Mutating an antibody Fv against a phospholipid/glycerol acyltransferase domain

The chemical problem at this site was to cover exposed hydrocarbon while satisfying the charges around it. On this phospholipid/glycerol acyltransferase domain-containing protein from Gammaproteobacteria, leucines and prolines lie among acidic, basic and amide side chains, spread over helices and loops. All structures and binding effects described here were computed, and none was measured.

The target sequence was: MDKEITHSFYSTTAWLLQRLIYPLCRLYYFKLMRVRLVDVSDLEKTDTPLLLAVAPHTKHSDVVIVPASVPFHLLPVRWLADEKIFTNRLKSYWLKLWGAIPVKRSVHGELLREDIDTILEFTQSGQCIGVFPECCLVGGYFGELHQNLISQALLRKLPVYPIGLSVSEGSALDDKLTQTDSKISVQIGELLSKPEDLLDRWTNL

The starting Fv was: VH: EVQLVQSGAEVKKPGASVKVSCKASGYTYTYDYAYWVRQAPGQGLEWIGEINIKNGKTNFNEKFKSRATLTVDTSTSTAYLELSSLRSEDTAVYYCARGPLYTYWGQGTLVTVSS VL: DIQMTQSPSSLSASVGDRVTITCKASQNIYNFLAWFQQKPGKAPKGLIYSASYLRSGVPSRFSGSGSGTDFTLTISSLQPEDFATYYCQQLYSTVETFGQGTKVEIK

Co-folded model of the target and the binder:
Amino acid sequence: MDKEITHSFYSTTAWLLQRLIYPLCRLYYFKLMRVRLVDVSDLEKTDTPLLLAVAPHTKHSDVVIVPASVPFHLLPVRWLADEKIFTNRLKSYWLKLWGAIPVKRSVHGELLREDIDTILEFTQSGQCIGVFPECCLVGGYFGELHQNLISQALLRKLPVYPIGLSVSEGSALDDKLTQTDSKISVQIGELLSKPEDLLDRWTNL
Amino acid sequence: EVQLVQSGAEVKKPGASVKVSCKASGYTYTYDYAYWVRQAPGQGLEWIGEINIKNGKTNFNEKFKSRATLTVDTSTSTAYLELSSLRSEDTAVYYCARGPLYTYWGQGTLVTVSS
Amino acid sequence: DIQMTQSPSSLSASVGDRVTITCKASQNIYNFLAWFQQKPGKAPKGLIYSASYLRSGVPSRFSGSGSGTDFTLTISSLQPEDFATYYCQQLYSTVETFGQGTKVEIK
Repeated sequence: MDKEITHSFYSTTAWLLQRLIYPLCRLYYFKLMRVRLVDVSDLEKTDTPLLLAVAPHTKHSDVVIVPASVPFHLLPVRWLADEKIFTNRLKSYWLKLWGAIPVKRSVHGELLREDIDTILEFTQSGQCIGVFPECCLVGGYFGELHQNLISQALLRKLPVYPIGLSVSEGSALDDKLTQTDSKISVQIGELLSKPEDLLDRWTNL
Repeated sequence: EVQLVQSGAEVKKPGASVKVSCKASGYTYTYDYAYWVRQAPGQGLEWIGEINIKNGKTNFNEKFKSRATLTVDTSTSTAYLELSSLRSEDTAVYYCARGPLYTYWGQGTLVTVSS
Repeated sequence: DIQMTQSPSSLSASVGDRVTITCKASQNIYNFLAWFQQKPGKAPKGLIYSASYLRSGVPSRFSGSGSGTDFTLTISSLQPEDFATYYCQQLYSTVETFGQGTKVEIK
């Protein structure tokens, strides 16, 4: 795992690939698919290192919509992904080329403590890390983020930006016709910079 | 190989100012804070303030906010604490600390304030 | 500011003794607490973070427990090199206050 996190080849390919497709992804998601972006943060004025804490994880496309929603200069977003999705050699190679970092999770969905330390040291070297926390929101809302990773990041004074994904439920009659039309929104919340912020910002996102 | 080297001991009169430096070497983090903590003789640790090395943003203990100034020189990797309007109760060893979870500490700088 | 109160202020113990130091916060700080060791004339050294996680290179005889407002540092079998002053520090709020310290002395 440590070797995969710090491998300079995949950092370079993620940098190139995510930045190359960025204009097309923005056109597709925000002009054609009409995904709504609500950004109440100072993220445009911020630089790496930082974490993006995204909840809930609703679709595979979340790992593309979120990088399209953040400022270009923060790319690449390096995603912490469950090692279980790295099912074969070709898929693993493809995911890593795009910046995915395979991680092990406990039966409760938590990262191993030593892996947390390694990830955070990697982040502090100048990375934008994306994570989908294990403790999911009730009813699809961004609620309590209960994660050793987020707590440990804040202890180290790493900036954390919560990002909420929501899907509007259409009527049964409109389901197919409006499935892609303004049904997805991306909310970028205010910076969490201190552990104290967890209670205030988490509940208001 | 990270080392924090602080400036030498100082003796000051009440009402004067002191500026303590803290130079880092071997440091690899791109996002970091410098912390300042003091310890009066025979007393415990007292948190003074912090400065973000990258953007210069500071936070202070309210006790020191009116008299303390934190600055950083990124070209030399040196953080500075300046404390003005010194009093005898400001006699202490002043430490700098850096890194996640206060990993790295300087050797301390004794500042003595006497009439 | 969050006040951190350590107990006892000092203690005397023999090599091999089990030593327990407590730290109480004036408000809930969850698990955002660190423990430090300081020997005379030296800068503090980190022992434990997040109330219970042992820092790299720290002997396993050191352990921490607690959450919320009440925290404990335990040395299971005191060694000669453990005679020092111990501090807790809350890392929850902006002003990251220390406890007043607990001096562990040789009996």

Residues are numbered sequentially along each chain. Antibody residues are marked heavy or light, and unmarked residues belong to the target. Each step was compared with the reference, the best design up to that point. Mutations came in groups, so individual contributions could only be inferred.

In step 1, heavy K54L + heavy L101V + light Y49T was predicted to be severely damaging. Heavy K54, in CDR-H2, had paired with D47 and hydrogen-bonded to the T48 backbone, which leucine's side chain cannot do. Heavy L101 in CDR-H3 had rested on L155 and R156, and framework light Y49 had hydrogen-bonded to D117. Their shorter replacements may have fallen out of reach, but the variant could not be placed reliably.

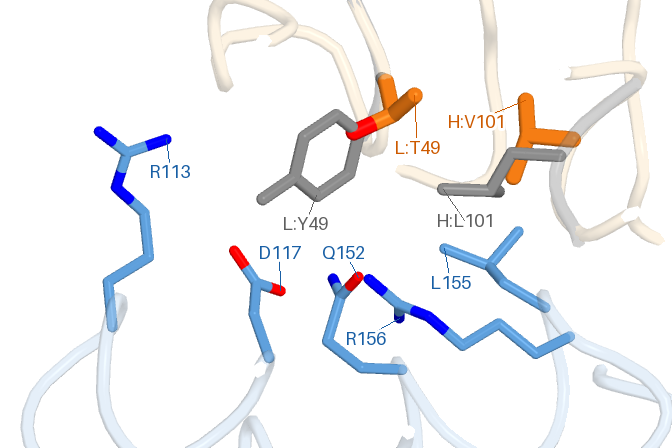
Light Y49T and heavy L101V overlaid on the reference pose near D117, L155 and R156, with old side chains gray, new ones orange and target residues blue. Only one of the repeated predictions is pictured each time, with dashes for its possible hydrogen bonds; the text counts only contacts that most of the models share.

Step 2, heavy Y35K + heavy L101P + light S93A, was also computed to be strongly unfavorable. No dependable binding mode emerged. Heavy Y35 and light S93 had only grazed K157 and E196, respectively. Proline may have distorted CDR-H3 and withdrawn it from L155, while the new lysine risked repelling K157.

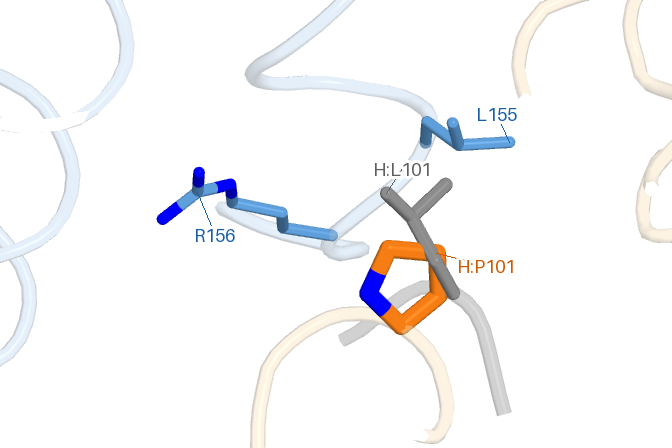
Heavy L101P beside L155 and R156.

Heavy Y29R + light Y30V + light Y53A, in step 3, was predicted to be advantageous. In CDR-H1, heavy R29 hydrogen-bonded to Q124, where tyrosine had only packed, and heavy Y31 gained a hydrogen bond to the K157 backbone. Light V30 lost the contact with L199, and light A53 scarcely reached R113. The polar gains plausibly outweighed the lost packing, and this variant became the reference.

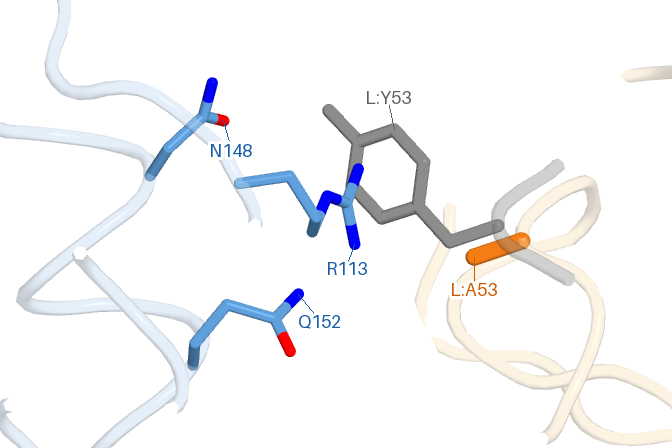
Light Y53A near R113, N148 and Q152.

With light V30L + light Y92F + light S93H in step 4, the modelled interface improved again. The longer leucine restored CDR-L1 packing on L199. In CDR-L3, light F92 kept the contacts with P195 and E196, including a backbone hydrogen bond, and also reached L199. Light H93 hydrogen-bonded to E196, and light F32 gained contact with L198. Fuller nonpolar coverage with a polar anchor at its edge was a likely explanation. These mutations were carried forward into the new reference, in which heavy R29 also formed a salt bridge with E121.

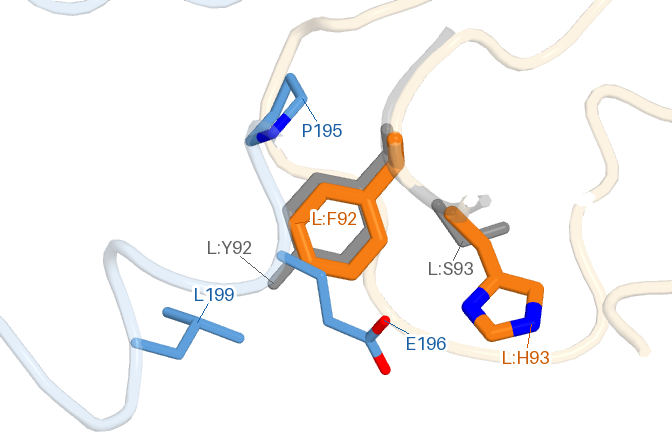
Light Y92F and light S93H against P195, E196 and L199.

Step 5 combined heavy P100F + light L91F + light F92M and was expected to reduce affinity sharply. The mutated positions kept their partners, and heavy F100 added L155 to its contact with R156. However, heavy L101 lost L155, light L30 lost L199 and light F32 lost L198. Two new rings at L155 may have crowded their neighbors out of position.

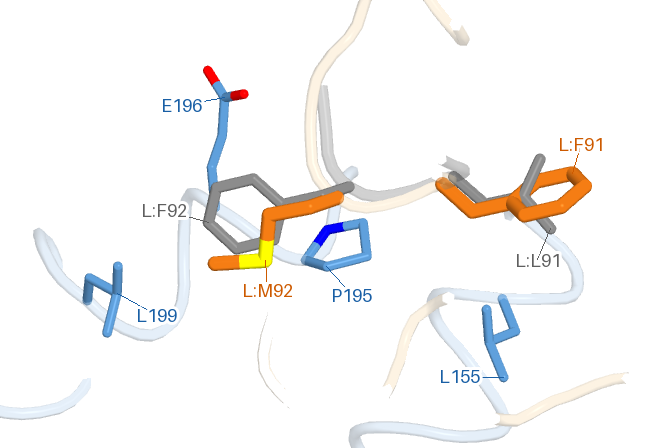
Light F92M and light L91F near L155, P195, E196 and L199.

The modelled interface deteriorated greatly in step 6, with heavy Y31T + heavy K54Q + light T94Q. Heavy Y31 had spanned P49 and L158 and bonded to the K157 backbone, whereas the small threonine retained only P49. Heavy Q54 gave up the hydrogen bond to T48. Light Q94 packed on K194, but this apparently could not compensate, and the E121 salt bridge and the CDR-L1 contacts with L198 and L199 also disappeared.

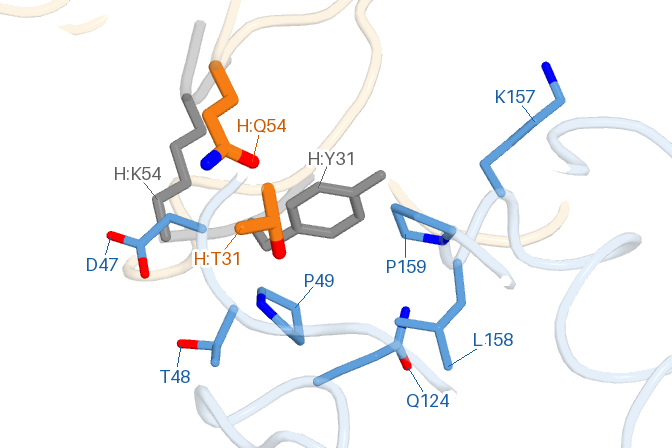
Heavy Y31T and heavy K54Q near D47, T48, P49, K157 and L158.

For step 7, light L30N + light R55Q + light F92Y was computed to be unfavorable. Light Y92 preserved the phenylalanine's contacts, and light position 55 had no lasting partner before or after. Light N30 only brushed G143 and L199, and light F32 lost L198, although light T94 settled on K194. An amide was probably a poor substitute for leucine against this nonpolar surface.

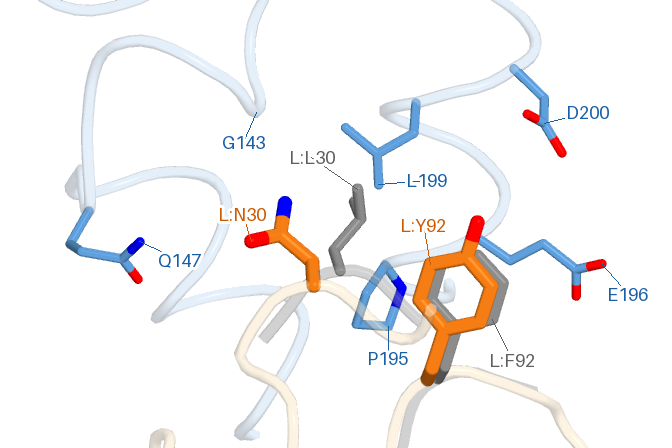
Light F92Y and light L30N near G143, P195, E196 and L199.

A large loss of affinity was predicted for heavy Y31S + heavy Y35A + light Y49H in step 8. Serine, like threonine, held P49 but neither L158 nor the K157 backbone. The other two mutations removed only glancing contacts. Light T94 gained a backbone hydrogen bond to E196, while light F32 lost L198. The repeated pattern suggested that heavy position 31 needed the reach of tyrosine.

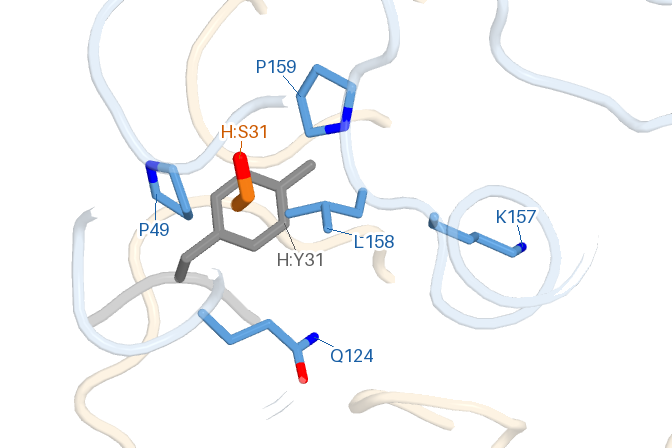
Heavy Y31S beside P49, K157, L158 and P159.

Step 9, heavy Y33Q + heavy L101F + light T94W, was predicted to be damaging. Heavy Q33 and heavy F101 still packed on K157 and L155, respectively, while light W94 gained packing on K194 and heavy Y31 on Q124. The contacts explained little, although heavy R29 now lay near R156, where the like charges may have repelled.

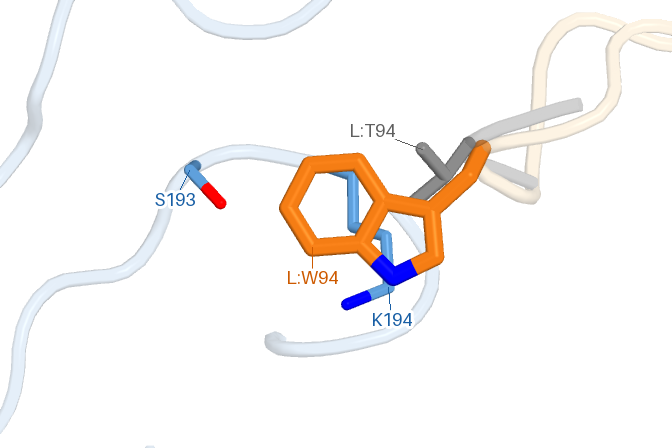
Light T94W beside S193 and K194.

In step 10, light A53Y + light R55Q + light L91Y was computed to be highly unfavorable. The model found no convincing arrangement of the complex. Of the three original residues, only light L91 had made steady contact, with L155. As in step 5, an aromatic ring there may have been too bulky.

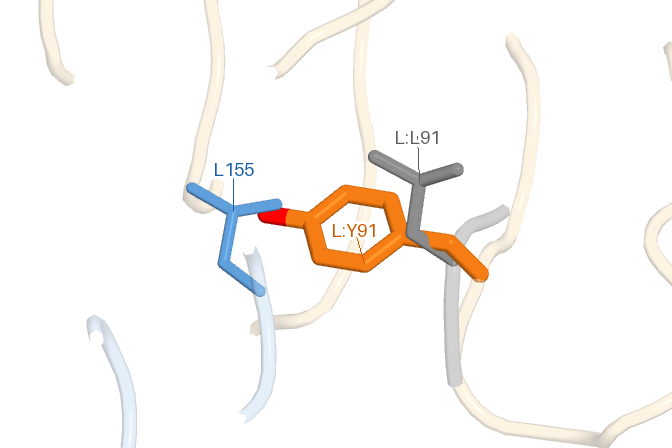
Light L91Y beside L155.

Heavy Y31M + heavy L101F + light L30D was expected to reduce affinity substantially in step 11. The binding geometry was uncertain. Methionine lacked the ring and hydroxyl of heavy Y31, phenylalanine added bulk at L155, and aspartate put a charge where leucine had covered L199. Any of these could have contributed.

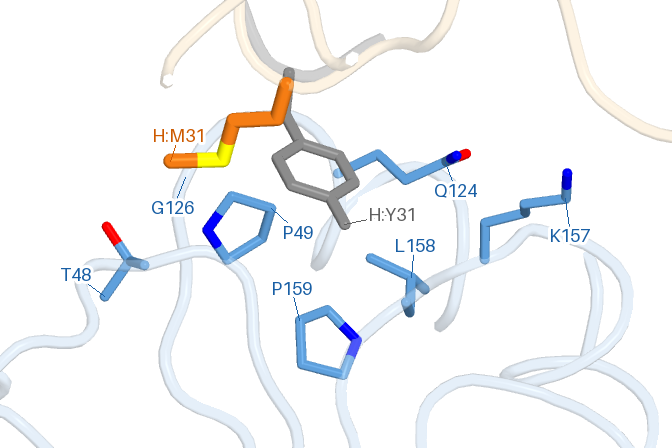
Heavy Y31M overlaid on the reference pose near P49, K157 and L158.

Step 12 introduced heavy R29Y + heavy K54Y + light F92Y, and the modelled interface deteriorated markedly. Heavy Y29 packed on Q124 but lost arginine's salt bridge and hydrogen bond, and heavy Y54 no longer bonded to T48. Light positions 30 and 92 both lost L199, and light H93 lost its bond to E196. A new hydrogen bond from heavy T30 to the Q124 backbone seemingly did little to offset losses across both chains.

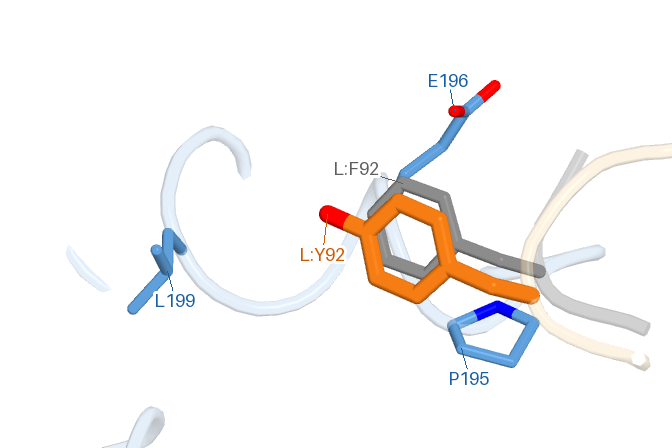
Light F92Y near P195, E196 and L199.

Step 13, heavy R29Y + light F92Y + light H93S, restored three starting residues and was predicted to be very damaging. The polar contacts with E121 and Q124 were lost, and serine only grazed E196. Packing on L198 and L199 also went, although light E96 gained a salt bridge with K194. Because light L30 and light A53 remained, the result supported the joint value of the three residues removed.

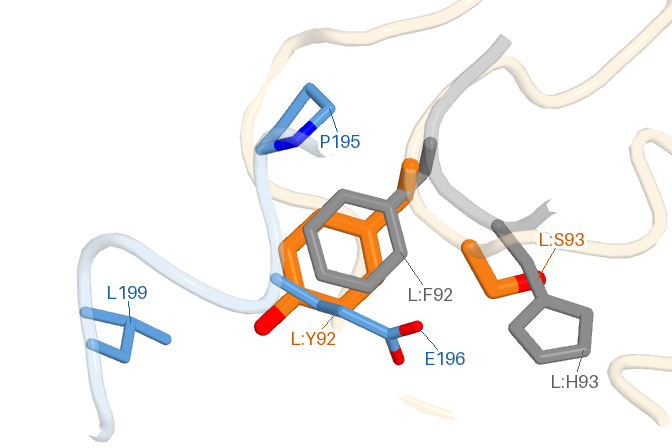
Light F92Y and light H93S near P195, E196 and L199.

A steep fall in affinity was expected from heavy Y31N + light N31T + light F92W in step 14. No trustworthy complex was obtained. Light N31 had lacked a steady partner, so likelier causes were the shortened heavy residue 31 or a tryptophan too large for the space beside P195 and L199.

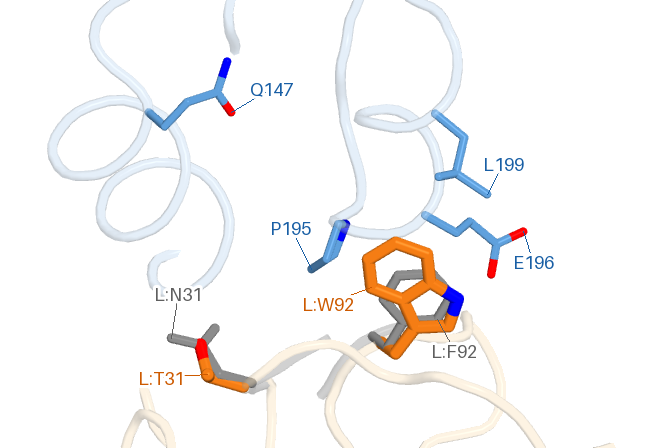
Light F92W and light N31T near Q147, P195, E196 and L199.

In step 15, light L30I + light S50P + light F92E was computed to be strongly unfavorable. Here too the pose was unresolved. Proline removed the CDR-L2 hydroxyl that had been available to bond with Q152, and isoleucine changed the shape presented to L199. Glutamate replaced a well-packed ring with a negative charge near E196, probably an additional penalty.

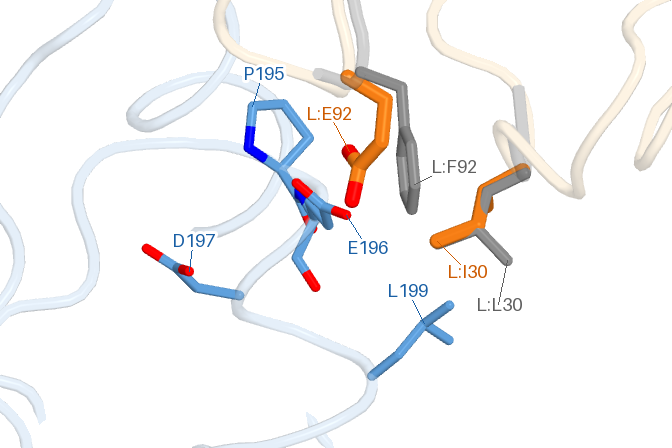
Light F92E and light L30I overlaid on the reference pose near P195, E196, D197 and L199.

The best design was therefore that of step 4, which differed from the start by heavy Y29R + light Y30L + light Y53A + light Y92F + light S93H. Its interface was predicted with moderate confidence.

Its sequence was: VH: EVQLVQSGAEVKKPGASVKVSCKASGYTRTYDYAYWVRQAPGQGLEWIGEINIKNGKTNFNEKFKSRATLTVDTSTSTAYLELSSLRSEDTAVYYCARGPLYTYWGQGTLVTVSS VL: DIQMTQSPSSLSASVGDRVTITCKASQNILNFLAWFQQKPGKAPKGLIYSASALRSGVPSRFSGSGSGTDFTLTISSLQPEDFATYYCQQLFHTVETFGQGTKVEIK

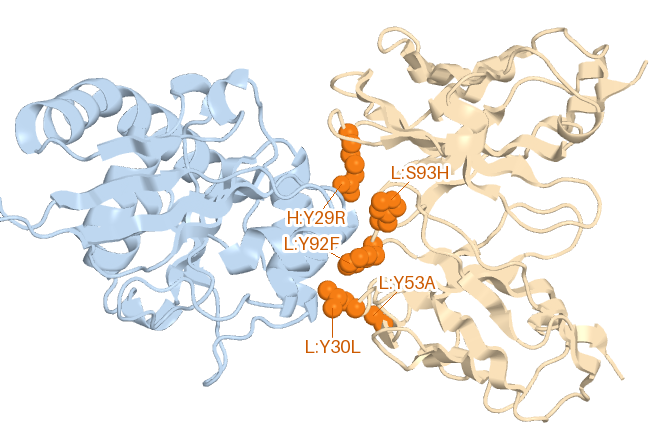
The final complex, with the target pale blue, the Fv pale orange and the side chains changed from the start as orange spheres.

Taken together, the predictions favored closely fitted nonpolar side chains over L155, P195, L198 and L199. Leucines at heavy 101 and light 91 met L155, while light L30, light F32 and light F92 covered the rest of this surface. Around it, they favored polar partners with sufficient reach: heavy R29 for E121 and Q124, heavy K54 for the T48 backbone, and light H93 for E196. Heavy Y31 served both roles, packing on P49 and L158 while bonding to the K157 backbone. Light S50 bonded to Q152, and K157 was held by heavy Y33 and the acidic pair heavy E50 and light E96, although that pair was never varied.

The predictions disfavored variants that replaced heavy Y31 or heavy K54, added aromatic bulk at L155, put polar or charged side chains against L199, or introduced proline at heavy 101 or light 50. Extra packing on K194 did not rescue any variant. Since no mutation was tested alone, these preferences applied most securely to the combinations examined.